# Mutating a minibinder against a Dabb family protein

The target is a Dabb family protein from Propionibacteriales.

Target sequence: MSMLAGPRVRHTVVFALRHPAGSAEEASFLEALATLAEIDGVEELQVAREVSPKNEYTHAVAMEFADEQAYRTYDADPRHQGFVTERWDAEVSAFLEVDTVALEG

Starting binder sequence: DERERYIRRLEDAGAELVAEIRRDGGSDAALLRAADFYEEQIRLLGELLARFPDPPEAEAEILRAIRRARQKARSYRRRLVRRGVLPPR

Here is the predicted structure of the unmutated complex.
């Protein structure tokens, strides 16, 4: 069992898109989402398919931050804020955000 | 049916509001309207769920719509807190 260590924050969002599976619009969104890895403080960013039959989500994005301050800095970064306003809000039909820290913290 | 059309009508109104926010560039006033809109959507869907015994599939649909609205409301509220427009909880 792998546990999150120390003050690290793992930010995970499972989501579904308004775009058809396999569409150019889907690919464009996922490419834009992946560029968030370029923002200072973002570590281990991964975009993946959500495959459980038990929910409505189709994708997941996960990333980690060294601590809560790094996460807050990312959250406020203009590139992140711009992505949310220009792409995420309109193109994501459903999502659930799961932010986790070490069990000891 | 009527429940599905009602849910769709609410979510379409949300999409229109999101489009306005995008055109506006995400002003504090627009984000506040969005937060209020989705909190009201949660309330309306909760009333719909409470008023009638529903088939399990219809109930699940309403609960999913409530979950979607809740996540949207939380997202807009967090942005407003970050901007100092709303206090932290």
């Amino acid at each position: 069992m792998s546990m999150l260590a120390g003050p690290r924050v793992r930010h995970t969002v499972v989501f579904a898109l308004r775009h058809p599976a396999g569409s150019a619009e889907e690919a464009s969104f996922l490419e834009a989402l992946a560029t968030l890895a370029e923002i200072d403080g973002v570590e281990e960013l991964q975009v993946a398919r959500e495959v459980s039959p038990k929910n409505e989500y189709t994708h997941a994005v996960a990333m980690e931050f060294a601590d809560e301050q790094a996460y807050r800095t990312y959250d406020a970064d203009p590139r992140h804020q711009g992505f949310v306003t220009e792409r995420w809000d309109a193109e994501v039909s459903a999502f659930l955000e799961v932010d986790t820290v070490a069990l000891e913290g | 049916d009527e429940r599905e059309r009602y849910i769709r009508r609410l979510e379409d109104a949300g999409a229109e509001l999101v489009a306005e926010i995008r055109r506006d560039g995400g002003s504090d006033a627009a984000l506040l309207r969005a937060a209020d809109f989705y909190e009201e959507q949660i309330r309306l869907l909760g009333e719909l769920l409470a008023r009638f015994p529903d088939p399990p599939e219809a109930e699940a649909e309403i609960l999913r719509a409530i979950r979607r609205a809740r996540q949207k409301a939380r997202s807009y509220r967090r942005r407003l807190v970050r901007r100092g427009v709303l206090p932290p909880r």

All structures and outcomes here are predictions from models, and none has been checked by experiment.

1. The starting binder is the first incumbent, the design to beat. How does a candidate with D54→S, R68→Y, Q71→R and R82→E compare? Result: It is predicted to bind much more weakly, with no reliable docked structure. In the incumbent's third helix, R68 and R82 form salt bridges with target E56 and D75, and Q71 rests against target F95 and L96. D54 sits in a loop with no steady target contact. Losing the bridges and putting an acid opposite D75 may both hurt.

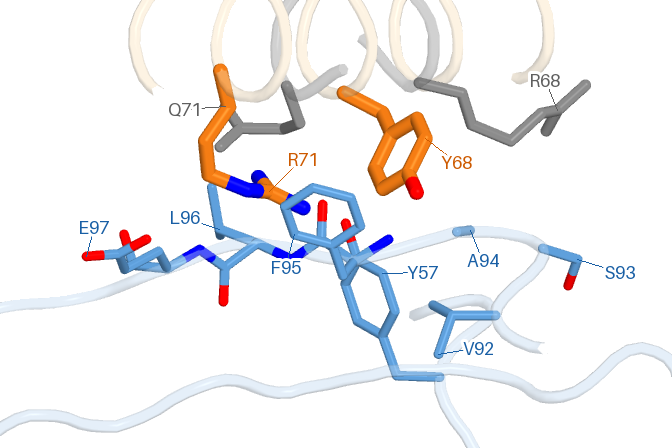
Binder mutations R68→Y and Q71→R near target A94, F95 and L96, with old side chains in gray, new ones in orange and target residues in blue. Only one of the repeated predictions is pictured each time, with dashes for its possible hydrogen bonds; the text goes by what most predictions agree on, which may be fewer bonds.

2. What happens with G25→T, D36→N, Q71→G and Y76→F? Result: The candidate underperforms badly in silico, and its placement is uncertain. Binder G25 and D36 have no lasting hold on the target. Phenylalanine lacks the hydroxyl that lets Y76 hydrogen-bond to target D89, while glycine removes the side chain lying against target F95 and tends to loosen helices. Either loss could matter.

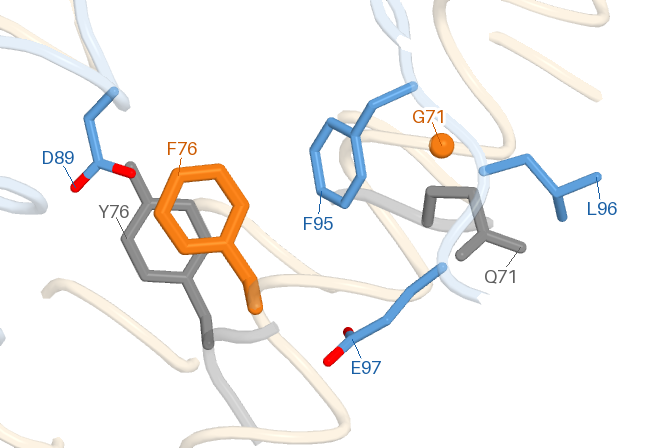
Binder mutations Q71→G and Y76→F near target D89, F95 and L96.

3. How do R68→K, Q71→K, R78→K and R82→Q affect the complex? Result: They are predicted to destabilize it severely, leaving no clear binding mode. The incumbent's arginines at 68, 78 and 82 pair with target E56, E97 and D75. Lysine keeps the charge but has less reach and fewer hydrogen-bond donors, and glutamine is neutral. Weaker pairing along the third helix is a plausible cause.

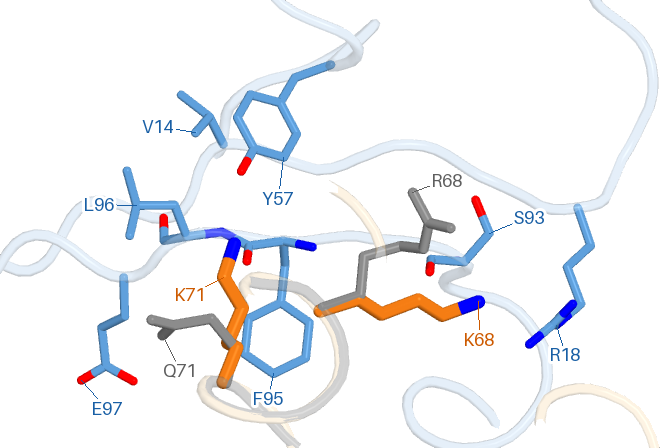
Binder mutations R68→K and Q71→K near target Y57, F95 and L96.

4. What follows from R22→K, R64→W, Y76→A and R82→N? Result: A far weaker binder is expected, and the model cannot place it with confidence. In the incumbent, R22 on the first helix engages both the side chain and the backbone of target E86, while R64 only grazes target E56. Alanine at 76 gives up the ring and hydroxyl that meet target D89, and asparagine cannot form a salt bridge with target D75. Several anchors are disturbed together.

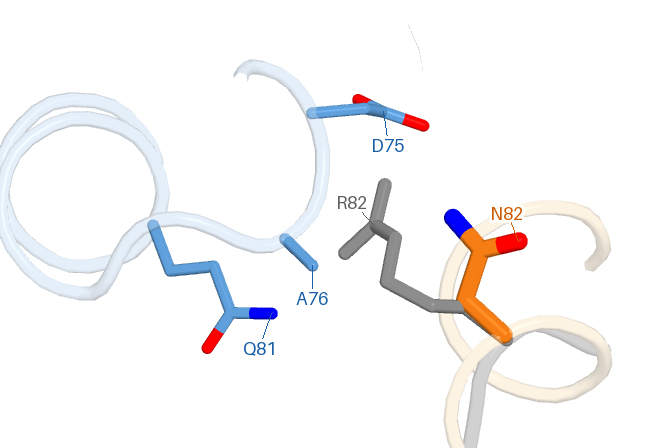
Binder mutation R82→N near target D75, A76 and Q81.

5. How does the pair I21→V and R79→I fare? Result: Predicted binding is much weaker, with no dependable arrangement of the two chains. Binder I21 only brushes target T85, whereas R79 forms a salt bridge with target D89. Isoleucine offers that acid no partner, which makes R79→I the likelier culprit, although the mutations are not tested separately.

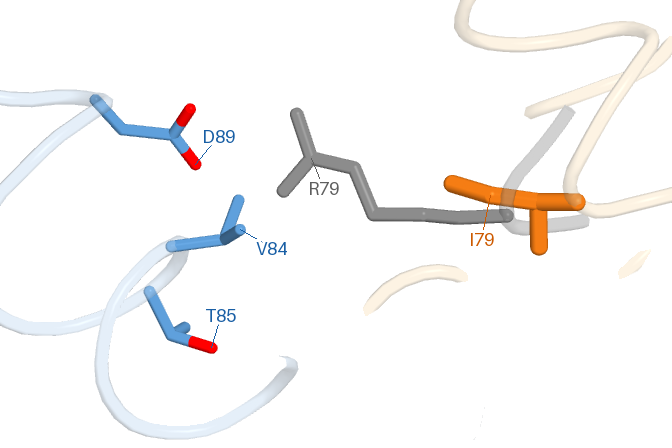
Binder mutation R79→I near target V84, T85 and D89.

6. What do V18→T, Q71→N, R78→K and R82→K do together? Result: In silico, the candidate underperforms by a wide margin and finds no settled position. Threonine adds polarity where binder V18 nestles against target D89 and A90, and asparagine shortens the side chain facing target F95. The lysines retain positive charge opposite target E97 and D75, so keeping charge alone does not appear to protect this interface.

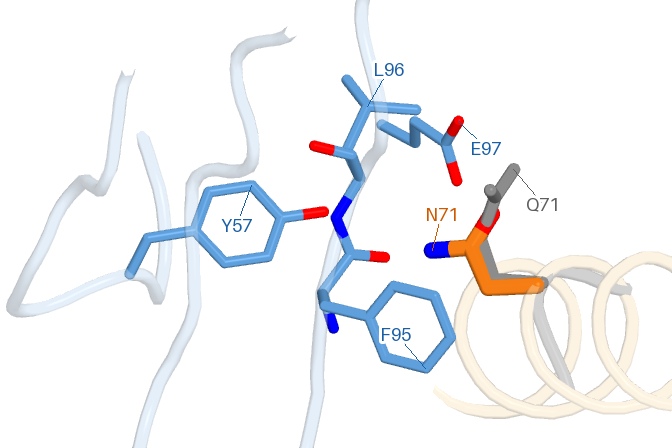
Binder mutation Q71→N near target F95, L96 and E97.

7. How does the binder respond to R68→E, Q71→F, R78→V and R82→N? Result: The mutations are predicted to destabilize the complex greatly, and docking is unresolved. The incumbent's salt bridges to target E56, E97 and D75 all lose their arginine, and the new E68 could repel E56. Any benefit from an aromatic ring near target F95 is impossible to judge amid those losses.

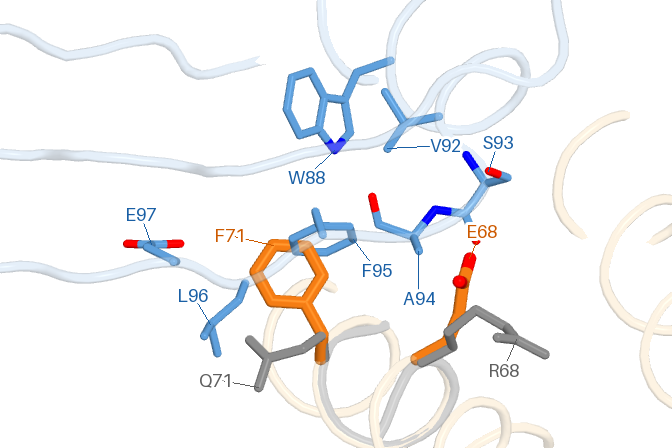
Binder mutations Q71→F and R68→E near target A94, F95 and L96.

8. What is the effect of R22→L, R68→Y, R78→A and R79→K? Result: This candidate is expected to be a much weaker binder, with no trustworthy bound structure. The replaced arginines pair with target E86, E56, E97 and D89, respectively, and only position 79 stays positive. Removing charge from both contacting helices probably leaves this acidic surface poorly matched.

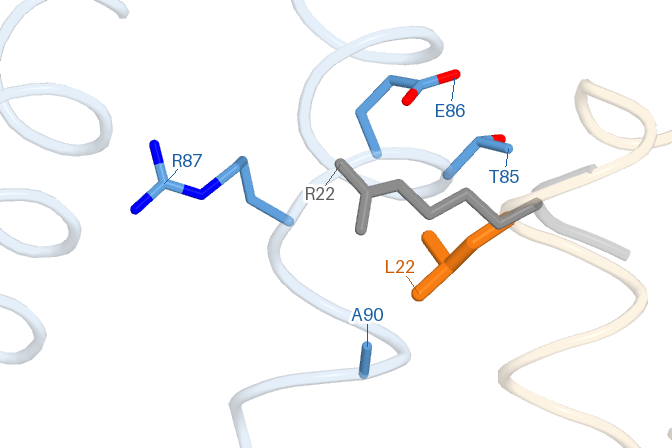
Binder mutation R22→L near target T85, E86 and A90.

9. Where do A15→L, Q71→D, K72→W and R82→Y leave the design? Result: It is predicted to bind more tightly and becomes the incumbent, carrying all these mutations forward. Binder K72 previously hydrogen-bonded to the backbone of target D89. W72 instead lies against target W88, D89, V92 and F95, a largely hydrophobic patch between helix and strand that suits a broad ring. L15 reaches target R18, which alanine did not steadily touch. D71 keeps contact with target F95 but not L96, and Y82 rests on target D75 without a salt bridge. The tryptophan is an appealing explanation, but its contribution is not isolated.

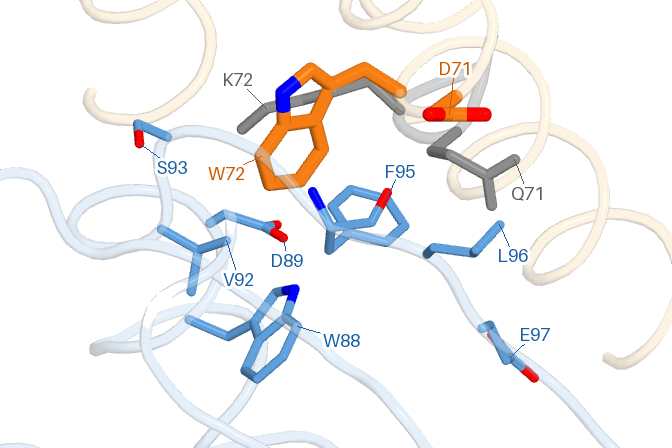
Binder mutations K72→W and Q71→D near target W88, D89, V92 and F95.

10. How do S75→I, R78→K, R79→K and Y82→L compare with this incumbent? Result: The candidate underperforms heavily in silico, and no convincing complex emerges. The incumbent's small S75 sits against target F95, where branched isoleucine may be crowded. The lysines may reproduce the arginine bridges to target E97 and D89 poorly, and leucine sets a wholly nonpolar group beside target D75.

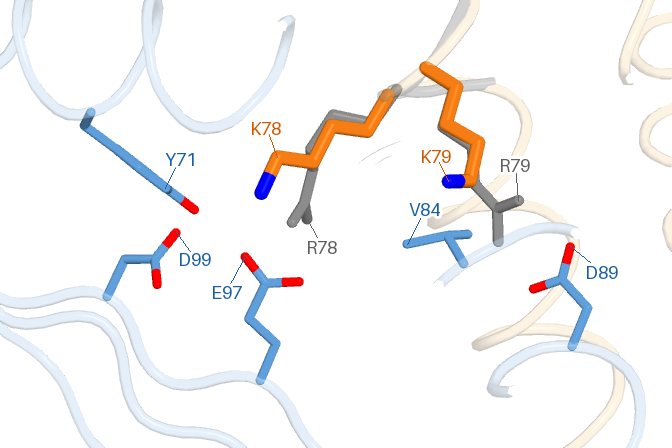
Binder mutations R78→K and R79→K near target D89, E97 and D99.

11. What comes of L15→M, R22→Y, R79→T and Y82→L? Result: Binding is predicted to be far weaker, and the binder's location is unclear. Methionine is a mild substitute for the leucine touching target R18. More likely to matter are the neutral residues at 22 and 79, which cannot sustain the salt bridges to E86 and D89 on the same helical stretch of the target.

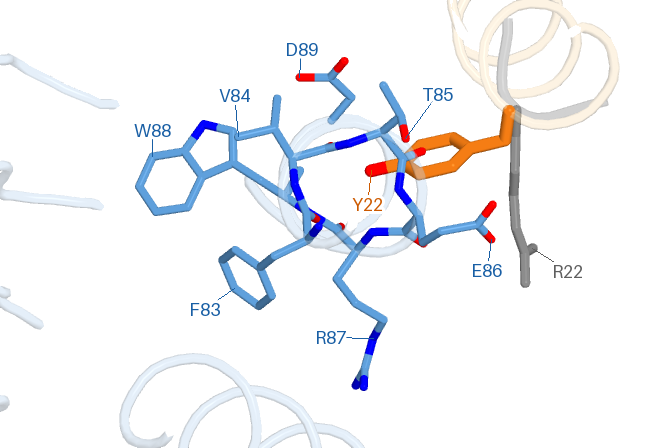
Binder mutation R22→Y near target T85, E86 and D89.

12. How does a candidate with L15→E, D71→M, W72→L and Y82→N perform? Result: It is expected to be a far weaker binder and lacks a well-defined docking mode. Leucine is hydrophobic but probably too small to span target W88, V92 and F95 as W72 does. The incumbent's contacts from L15 to target R18, D71 to target F95 and Y82 to target D75 are also put at risk, so the cause remains open.

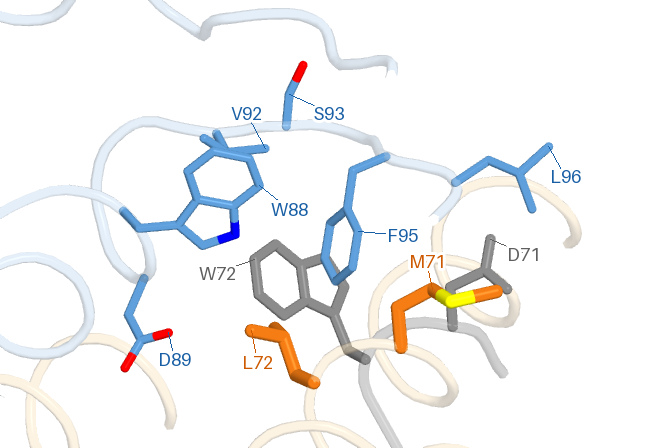
Binder mutations W72→L and D71→M near target W88, V92 and F95.

13. What happens with L48→I, P56→A, W72→Y and Y82→E? Result: A large destabilization of the complex is predicted, with no credible bound arrangement. Binder L48 and P56 make no steady target contact, though they could influence the fold. Tyrosine offers the patch around target W88 a smaller, more polar ring, and glutamate at 82 would again face target D75. Either might account for the decline.

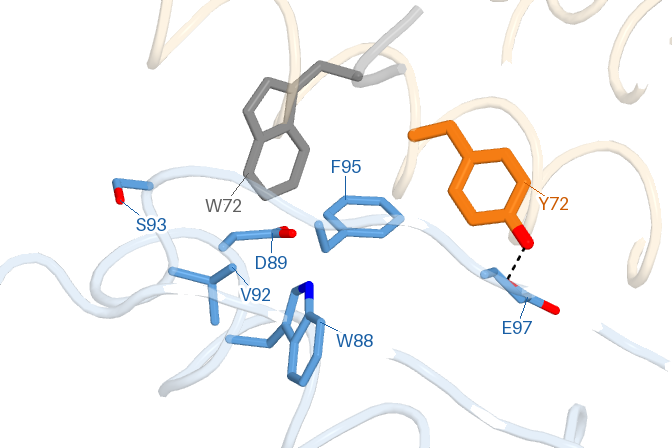
Binder mutation W72→Y near target W88, V92 and F95.

14. How does the complex respond to R74→Y and Y82→R? Result: The candidate outperforms the incumbent in silico and replaces it. Where Y82 only leaned on target D75, the restored R82 also forms a salt bridge, and binder L15 picks up contact with target A90. Position 74 has no steady target contact before or after. The recovered charge pair is the most direct explanation, though an indirect effect of Y74 is possible.

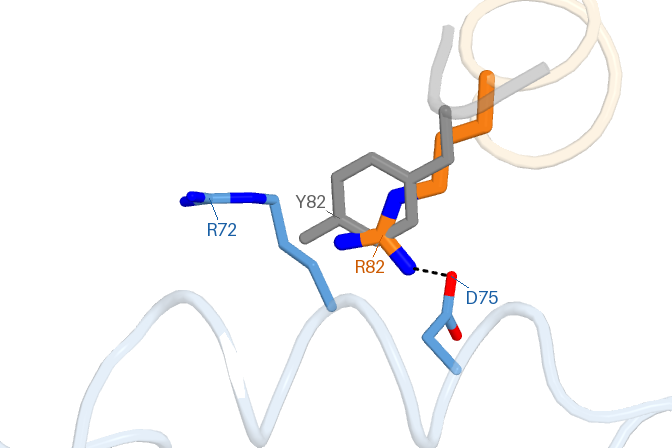
Binder mutation Y82→R near target R72 and D75.

15. What is the outcome of E11→K and R82→Q? Result: The candidate is predicted to bind much more weakly. The incumbent's E11 forms a salt bridge with target R18, whereas the like-charged K11 hardly reaches it. Q82 still hydrogen-bonds to target D75 but loses the ionic pairing. Since neutral tyrosine at 82 was compatible with the gain in candidate 9, the charge reversal at 11 may well contribute.

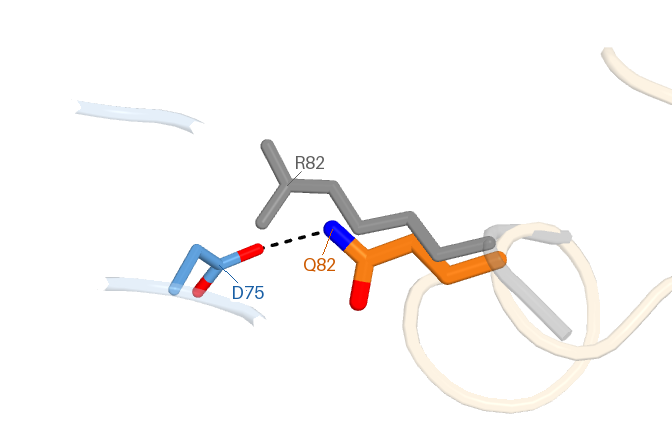
Binder mutation R82→Q beside target D75.

16. How do I21→L, R23→A, D24→E and L31→I fare? Result: They are predicted to stabilize the complex, and this candidate becomes the incumbent. Binder I21 only skims target T85, but L21 settles against it, perhaps because leucine branches farther from the backbone. The contact between binder S75 and target F95 also reappears. Positions 23, 24 and 31 have no steady target contact in either design, so the contacts cannot explain any part they play.

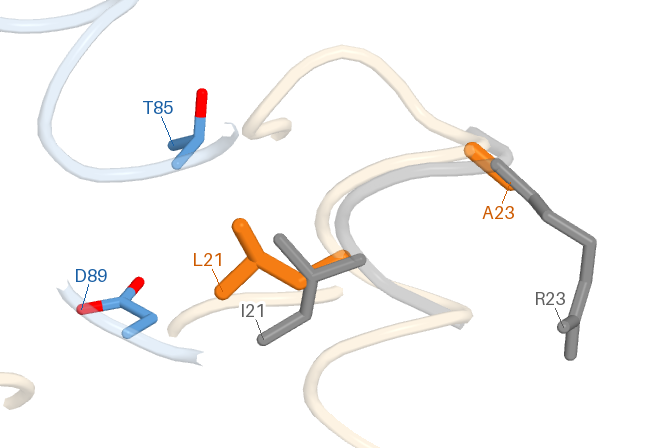
Binder mutations I21→L and R23→A near target T85 and D89.

Candidate 16 is the best design overall, with a confidently modelled interface and much tighter predicted binding than the start. It carries A15→L, I21→L, R23→A, D24→E, L31→I, Q71→D, K72→W and R74→Y, with position 82 back to its original arginine.

Final binder sequence: DERERYIRRLEDAGLELVAELRAEGGSDAAILRAADFYEEQIRLLGELLARFPDPPEAEAEILRAIRRARDWAYSYRRRLVRRGVLPPR

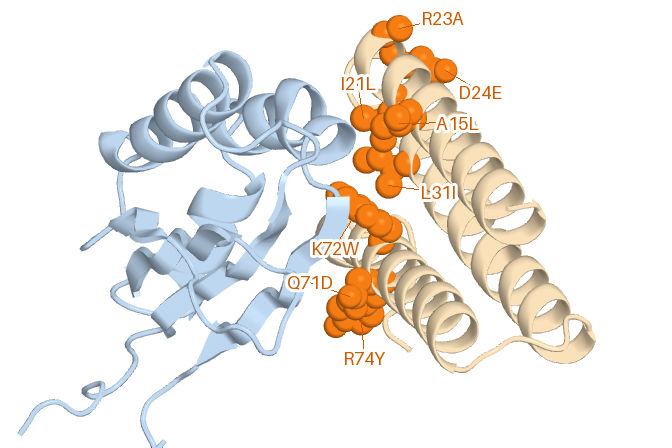
The final complex, with the target in pale blue, the binder in pale orange and side chains that differ from the start as orange spheres.

For this target, the predictions favor a hydrophobic anchor flanked by positive charges. Binder W72 covers target W88, V92 and F95, with D71 and the small S75 also meeting F95. Arginines at binder positions 22, 68, 78, 79 and 82 pair with target E86, E56, E97, D89 and D75, respectively, and Y76 adds a hydrogen bond to D89. On the binder's first helix, the favored side chains are aliphatic: L15 against target R18, V18 against target D89 and A90, and L21 against target T85. An acid at binder position 11 appears to suit target R18.

The predictions argue against placing acids opposite target E56 or D75, putting a positive charge at binder position 11, replacing W72 with leucine or tyrosine, removing the Y76 hydroxyl, or trading the bridging arginines for lysine or neutral residues, although tyrosine is tolerated at 82. Because every candidate combines mutations, these preferences are inferences from groups of changes.